Interviewer: The target is a type II toxin-antitoxin system PemK/MazF family toxin from Planctomycetia.

Target sequence: MKLQRGDVVFLRFPFSDGTGSKVRPAVVVQSDRDNQRLESTIVVSITGNTRLVGKEPGHILVDVNTPEGKAAGLRFTSAVNTHGLFTLHTKLIEEHVGQLSPRLMAAVDATSKSGFVSEKTGK

Starting nanobody, numbered sequentially along the chain: QVQLQESGGGLVQAGDSLRLSCTTSGSISNFNNMGWFRQAPGEEREFGASISYAGYTSYADSVKGRFTISRDNAKNTVYLQMNSLKAEDTAVYYCAAEDENSDGGEYGMDYWGQGTQVTVSS

Here is the predicted structure of the unmutated complex.
């Protein structure tokens, strides 16, 4: 399976309590060069929890009612959580469903490369 | 343990309106997304509408402009207002919710109601 940076995929994650696994969305953030040569990839999680959008810079809205959000292939308006970063074997990828736009990937890149201080209250 | 209870289904004529309700046993603020799915006989369950904690809504193309999802936090209830009903809308309608602490639910939905039948006759 050929992966590209910005692909939206569904991955099999183990449950945090170890009792099984679930399929959850994520976006590929590993370079295309590394995706071509490695058996692993790097993803950031996508969550239905939109509570922190607009409050935390690492939570980026994917609005499925827009053409950009429809291209991502998600069923629900969701958030990319750039703090939920994982290195995973590509065999765990169950499905490719879409891709983030260049604009959304730029937002992901800005928060992933950040040497910036968090904008949380009290900083 | 979360319980979801749908109500408001029934038999109606094409062109009619119907309002479904889904009441939760816990606080509605404990869910990231809630929504309505539907399943016609012999078909896969399909997405209808959703509403996030922050109020972002989404709709399947087949219902957009005719259906409206809303919620009432004080009553722990999500509604689906269905207008201009068509025979194609005949299905069992399921309420579903994504837990706020979900770390891997199936496409985001952790809890499901038992379903309510909506039948639209010509």
């Amino acid at each position: 399976m050929k992966l590209q940076r910005g692909d939206v995929v569904f991955l099999r994650f183990p449950f945090s309590d170890g009792t099984g696994s679930k399929v959850r969305p994520a976006v590929v953030v590993q370079s295309d060069r590394d995706n071509q040569r490695l058996e692993s990839t790097i993803v950031v999680s996508i969550t239905g929890n939109t509570r922190l959008v607009g409050k935390e810079p690492g939570h980026i809205l994917v609005d499925v009612n827009t053409p950009e959000g429809k291209a991502a292939g998600l069923r629900f308006t969701s958030a990319v959580n750039t703090h939920g970063l994982f290195t995973l074997h590509t065999k765990l990828i169950e499905e490719h469903v879409g891709q983030l736009s260049p604009r959304l990937m730029a937002a992901v890149d800005a928060t992933s490369k950040s040497g910036f201080v968090s904008e949380k209250t009290g900083k | 343990q979360v319980q979801l209870q749908e109500s408001g289904g029934g038999l109606v004529q094409a062109g009619d309106s119907l309002r479904l309700s889904c009441t939760t046993s816990g606080s509605i603020s404990n869910f990231n997304n809630m929504g309505w799915f539907r399943q016609a006989p012999g078909e896969e369950r399909e997405f209808g509408a959703s509403i996030s904690y922050a109020g972002y809504t989404s709709y399947a193309d087949s219902v957009k402009g005719r259906f409206t999802i809303s919620r009432d936090n004080a009553k722990n209830t999500v509604y689906l207002q269905m207008n201009s009903l068509k025979a194609e809308d005949t299905a069992v309608y399921y309420c579903a919710a994504e837990d706020e602490n979900s770390d891997g639910g199936e496409y985001g939905m952790d809890y499901w109601g038992q379903g309510t039948q909506v039948t639209v006759s010509s």

Designer: Every structure and binding outcome here is computed from modelled interfaces rather than measured.

Interviewer: True or false: the variant with Ala54 to Thr, in CDR2, would outperform the starting nanobody.

Designer: True, it is predicted to bind better. The starting nanobody has no reliable placement on the target, whereas Thr54 hydrogen-bonds to target Thr50 and rests against Arg51. Threonine offers both a hydroxyl and a methyl group, which may help anchor it on this loop. This variant becomes the reference.

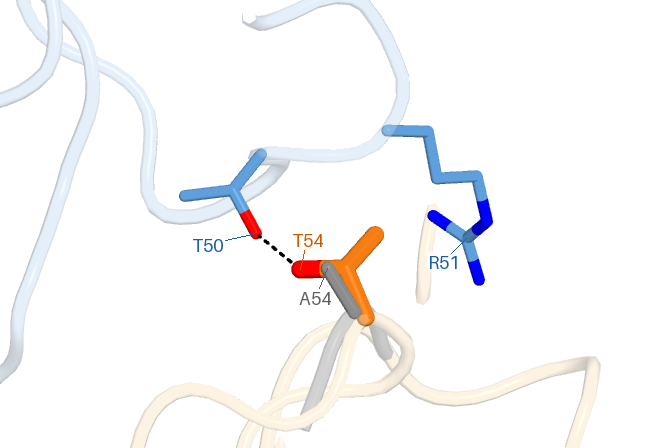
Ala54 to Thr beside target Thr50 and Arg51, with the old side chain gray, the new one orange and target residues blue. The close-ups each come from a single predicted structure, whose polar contacts are dashed; the text follows the consensus of the predictions, so the two can differ.

Interviewer: Suppose we introduce Tyr107 to Trp in CDR3. What happens to binding?

Designer: Predicted binding stays put. Tyr107 has a backbone hydrogen bond to target Arg75, while tryptophan leans on that arginine instead. The exchange seems roughly even, and the reference keeps tyrosine.

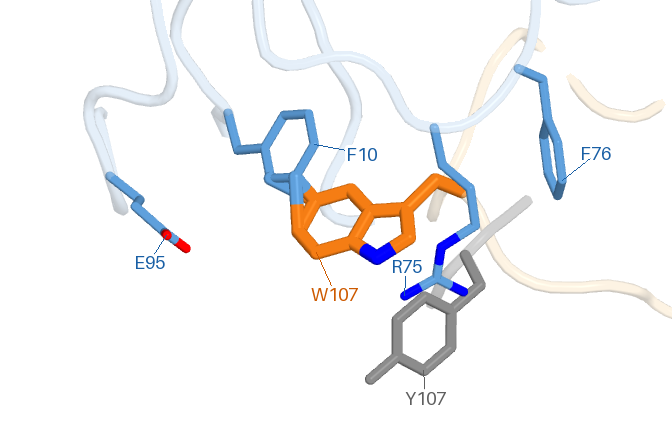
Tyr107 to Trp with target Phe10, Arg75, Phe76 and Glu95.

Interviewer: Would Gly105 to Ser, also in CDR3, be preferred over the reference?

Designer: No, neither is predicted to bind better. Glycine has no consistent target contact and serine only grazes target Val23, probably too little to matter. Gly105 stays.

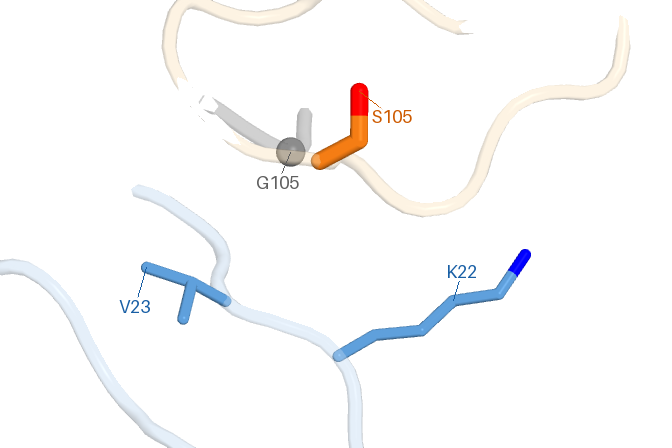
Gly105 to Ser near target Lys22 and Val23.

Interviewer: How should a variant with Tyr53 to Lys and Tyr59 to Arg, both in CDR2, rank?

Designer: Far below the reference in predicted binding. Tyr53 lies against target Arg51, while Tyr59 makes no lasting contact. With both mutations, the nanobody no longer docks convincingly. Swapping an aromatic ring for a positive charge beside an arginine could cause repulsion, but the two effects cannot be separated. Both tyrosines stay.

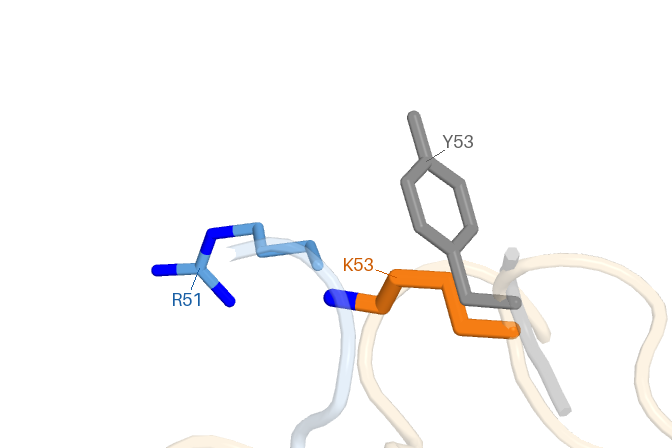
Tyr53 to Lys beside target Arg51.

Interviewer: What's the binding verdict on Tyr56 to Ala in CDR2?

Designer: Unfavorable, with much weaker binding predicted. The tyrosine spans target Thr50, Leu61 and Thr77, and with alanine the model finds no dependable binding position. A methyl group presumably cannot cover the surface that the ring does. We keep Tyr56.

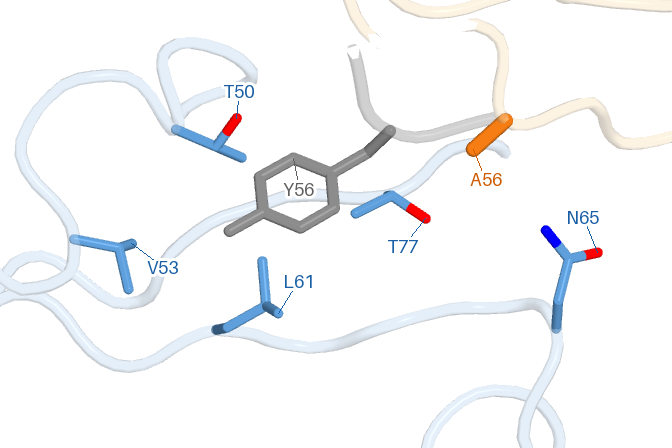
Tyr56 to Ala among target Thr50, Val53, Leu61, Asn65 and Thr77.

Interviewer: True or false: Ser102 to Asn with Tyr107 to Ile, both in CDR3, would outperform the reference.

Designer: True, according to the prediction. Ser102 has no regular partner, whereas asparagine hydrogen-bonds to target Lys22. Ile107 trades the backbone bond to target Arg75 for packing against Phe10 and Val23, a nonpolar patch that should suit it. Binder Asp61 loses its salt bridge to target Lys70, and binder Asp103 its contact with Arg24. This comparison alone cannot assign the credit, and both mutations enter the reference.

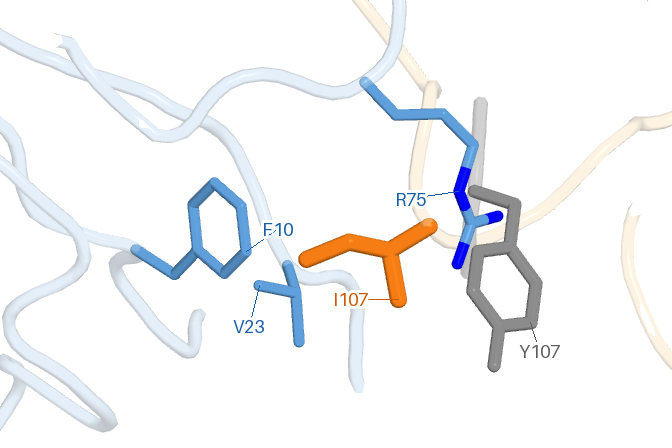
Tyr107 to Ile with target Phe10, Val23 and Arg75.

Interviewer: What happens to binding if we introduce Asn32 to Leu in CDR1?

Designer: It is predicted to fall sharply. Asn32 sits against target Gly48 and Asn49 and hydrogen-bonds to Arg51. With leucine, the placement of the whole nanobody becomes uncertain. The two side chains are similar in size, so losing the polar amide is a likely cause. Asn32 stays.

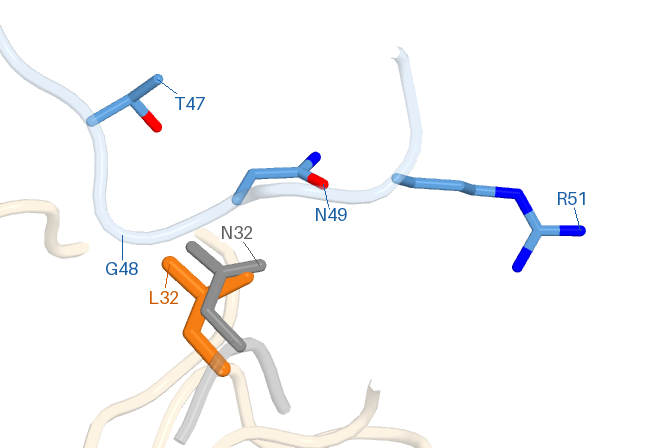
Asn32 to Leu near target Thr47, Gly48, Asn49 and Arg51.

Interviewer: Would Ser58 to Tyr, in CDR2, be preferred for engaging the target?

Designer: No, the reference is expected to bind far better. Ser58 hydrogen-bonds to the backbone of target Arg75, and the tyrosine variant has no credible docked arrangement. Tyrosine also carries a hydroxyl, but at the end of a bulky ring that may not fit so close to the target's backbone. We keep serine.

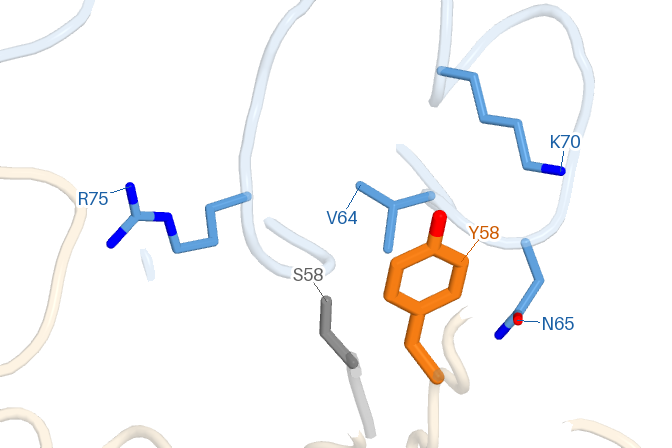
Ser58 to Tyr near target Val64, Asn65, Lys70 and Arg75.

Interviewer: How should Ile107 to Tyr rank, with Asn102 left in place?

Designer: Below the reference in predicted binding. Tyrosine gives up the packing on target Phe10 and Val23 and only brushes Arg75. This isolates position 107 and shows that isoleucine contributes in its own right. Since tryptophan only matches tyrosine, reaching that nonpolar patch appears to matter more than bulk. Ile107 stays.

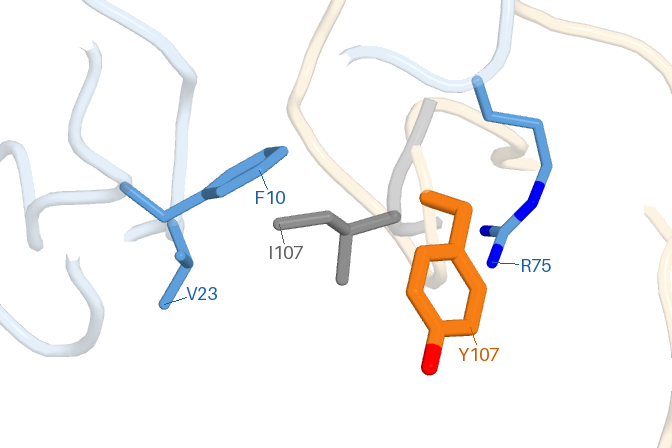
Ile107 to Tyr with target Phe10, Val23 and Arg75.

Interviewer: What's the verdict on Asn33 to Leu in CDR1?

Designer: Unfavorable, as predicted binding weakens. Both side chains touch target Phe76, but only asparagine hydrogen-bonds to the backbone of Gly48. Elsewhere, binder Phe37 meets target Phe76, binder Ser52 bonds to target Thr50, and binder Ser58 switches from the backbone of Arg75 to that of Thr77. Binder Asn102 also lets go of Lys22. The new contacts apparently fail to cover the losses, so Asn33 stays.

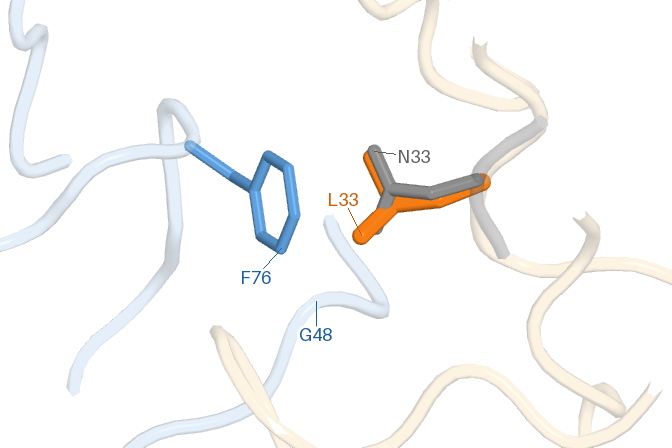
Asn33 to Leu beside target Gly48 and Phe76.

Interviewer: True or false: Ser50 to Thr with Ser52 to Asn, both in CDR2, would outperform the reference.

Designer: False, it is predicted to underperform badly. Binder position 50 still contacts target Phe76, and Asn52 turns a glancing contact with target Thr50 into a hydrogen bond. However, binder Asn33 loses contact with Phe76, Thr54 with Arg51, and Tyr56 with target Thr50. The pair may displace well-placed neighbors, though neither mutation can be singled out. Neither is kept.

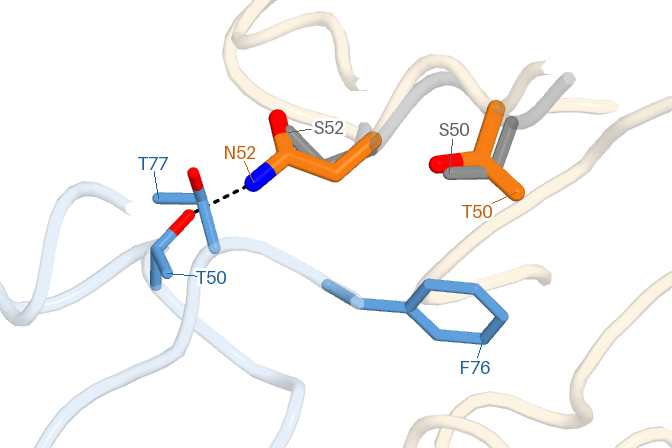
Ser50 to Thr and Ser52 to Asn with target Thr50, Phe76 and Thr77.

Interviewer: And what happens to binding with Ser50 to Asn alone?

Designer: Predicted binding increases. Asparagine rests on target Phe76 just as serine does, so the local contact does not explain the gain. Elsewhere, binder Asp103 gains a backbone-to-backbone hydrogen bond with target Gly48, and Ile107 extends onto Arg24, while binder Asn32 loses contact with Gly48 and Asn102 loses its bond to Lys22. A better-seated CDR3 may be responsible. Asn50 joins the reference.

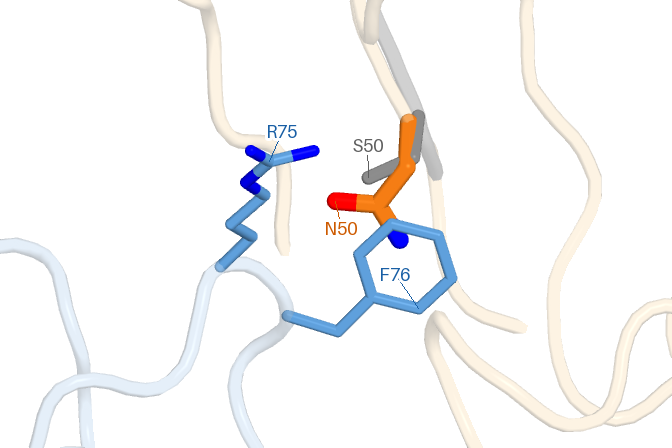
Ser50 to Asn near target Arg75 and Phe76.

Interviewer: Would Glu106 to Asp, in CDR3, be preferred over this reference?

Designer: No, the two tie in the prediction. The shorter aspartate loses a hydrogen bond to the backbone of target Arg75, but keeps the salt bridge to that residue and the packing on Arg75 and Phe76. Those shared contacts seem sufficient. Glu106 stays.

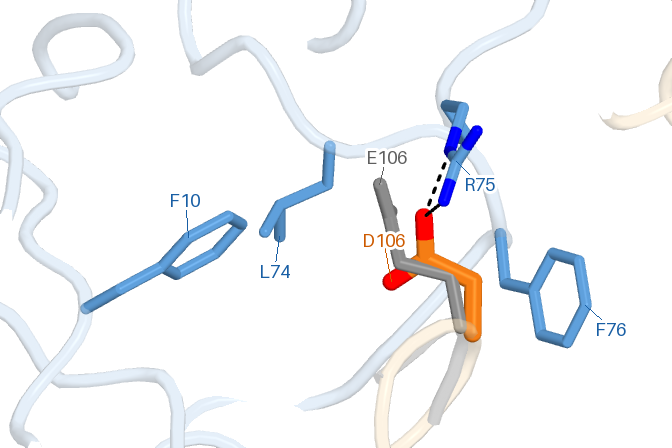
Glu106 to Asp with target Phe10, Leu74, Arg75 and Phe76.

Interviewer: Where should Phe31 to Gly, in CDR1, rank?

Designer: Far below the reference in modelled binding. Phe31 hydrogen-bonds through its backbone to target Arg51, which glycine hardly reaches. Binder Ser29 also loses its backbone bond to Arg51, and Asn33 and Asp103 both lose their bonds to target Gly48. Binder Ser52 gains one to target Thr50. Glycine's flexibility and missing ring may loosen the loop, so even backbone contacts can depend on a side chain. We keep Phe31.

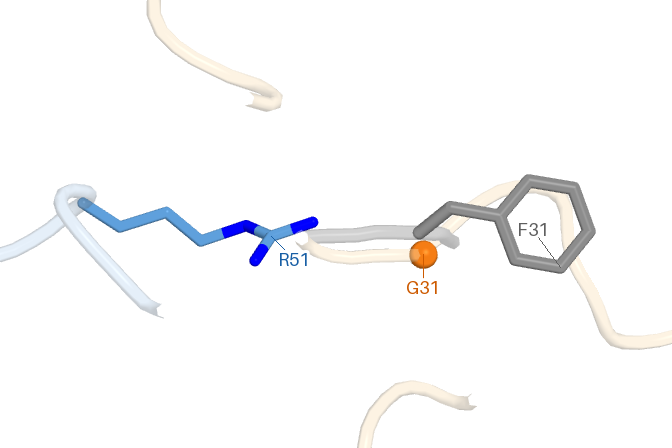
Phe31 to Gly beside target Arg51.

Interviewer: What's the verdict on Phe31 to Tyr together with Asn33 to Thr?

Designer: Unfavorable, with a large predicted loss. Tyr31 preserves the backbone bond to target Arg51. Thr33 still touches target Phe76 but lacks the bond to Gly48. Binder Asp103 also loses its Gly48 bond and Ile107 its contact with Arg24, while Ser58 gains a bond to the backbone of target Thr77. The loss at position 33 echoes the leucine variant, but Tyr31 could contribute too. Both mutations are dropped.

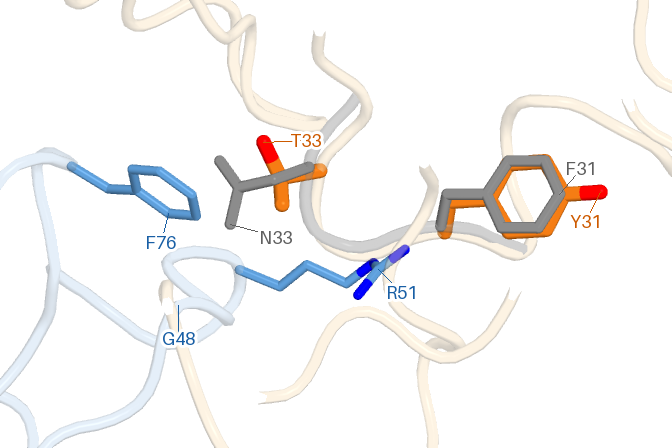
Phe31 to Tyr and Asn33 to Thr with target Gly48, Arg51 and Phe76.

Interviewer: True or false: Asn33 to Ile with Tyr53 to Asp would outperform the reference.

Designer: False, it is expected to bind less well. Ile33 contacts target Gly48 and Phe76, but without the hydrogen bond. Asp53 stays against target Arg51 and adds a salt bridge. Binder Asn32 regains contact with Gly48 and Glu106 bonds to the backbone of Phe76, yet Asp103 again loses its Gly48 bond and Ile107 its Arg24 contact. The missing bonds to Gly48 may outweigh the gains, and the value of Asp53 alone remains unknown. The reference stands.

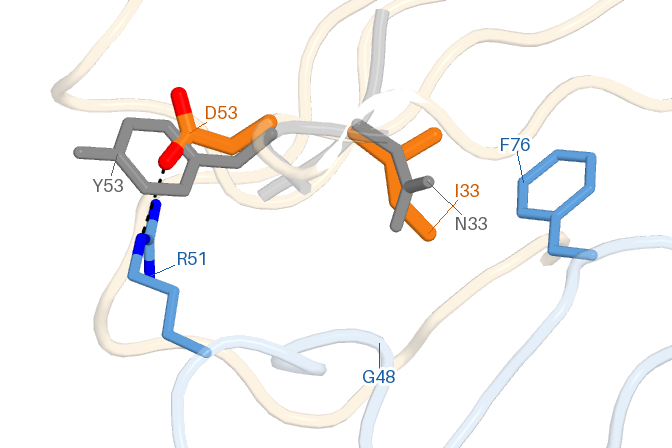
Asn33 to Ile and Tyr53 to Asp with target Gly48, Arg51 and Phe76.

Interviewer: Suppose we introduce Asn30 to Ser in CDR1. What happens to binding?

Designer: It is predicted to hold steady. Either side chain only skims target Arg51, so this position probably contributes little directly. Asn30 stays.

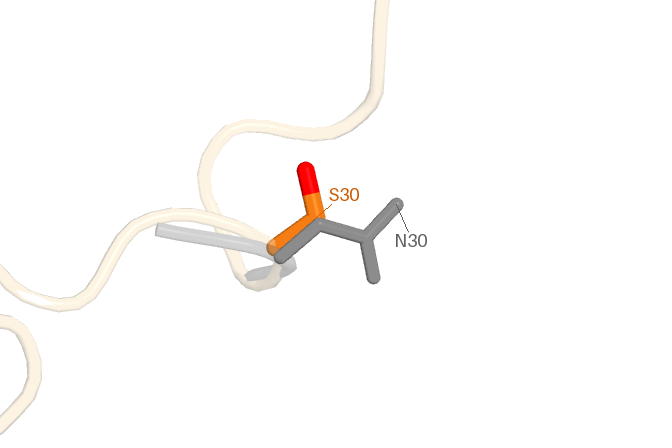
Asn30 to Ser, with no target residue close enough to be drawn.

Interviewer: Which design comes out best overall?

Designer: The one carrying Ser50 to Asn, Ala54 to Thr, Ser102 to Asn and Tyr107 to Ile. It is predicted to bind far better than the start, and its interface is modelled with confidence.

Its sequence is: QVQLQESGGGLVQAGDSLRLSCTTSGSISNFNNMGWFRQAPGEEREFGANISYTGYTSYADSVKGRFTISRDNAKNTVYLQMNSLKAEDTAVYYCAAEDENNDGGEIGMDYWGQGTQVTVSS

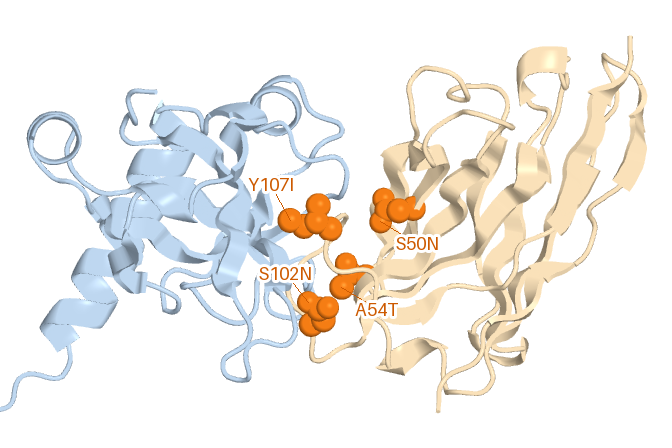
The whole final complex, with the target pale blue, the binder pale orange and side chains that differ from the start as orange spheres.

Interviewer: So what does this target want from a binder?

Designer: Along the target loop from Gly48 to Arg51, the predictions favor well-placed hydrogen bonds, supported by aromatic residues. Binder Asn33 and the Asp103 backbone bond to Gly48, and Thr54 to target Thr50. Target Arg51 bonds to Asn32 and the backbones of Ser29 and Phe31, with Tyr53 lying against it. Binder Tyr56 supplies a broad ring across target Thr50, Leu61 and Thr77.

Around target Arg75 and Phe76, they favor a small hydrogen-bonding serine at binder position 58, asparagine at 50 and either acidic residue at 106, with binder Phe47 and Met109 adding nonpolar packing. On the strand surface formed by target Phe10, Val23, Arg24 and Pro25, they favor isoleucine at 107 over a large aromatic.

They disfavor leucine at binder position 32, bulk at 58, and stripping away the ring at 31 or 56. Every variant that replaces Asn33 also fares worse in the models, as do the pairs Lys53 with Arg59 and Thr50 with Asn52. Above all, the predictions favor preserving the surrounding network, since a new hydrogen bond or salt bridge can come with greater losses elsewhere.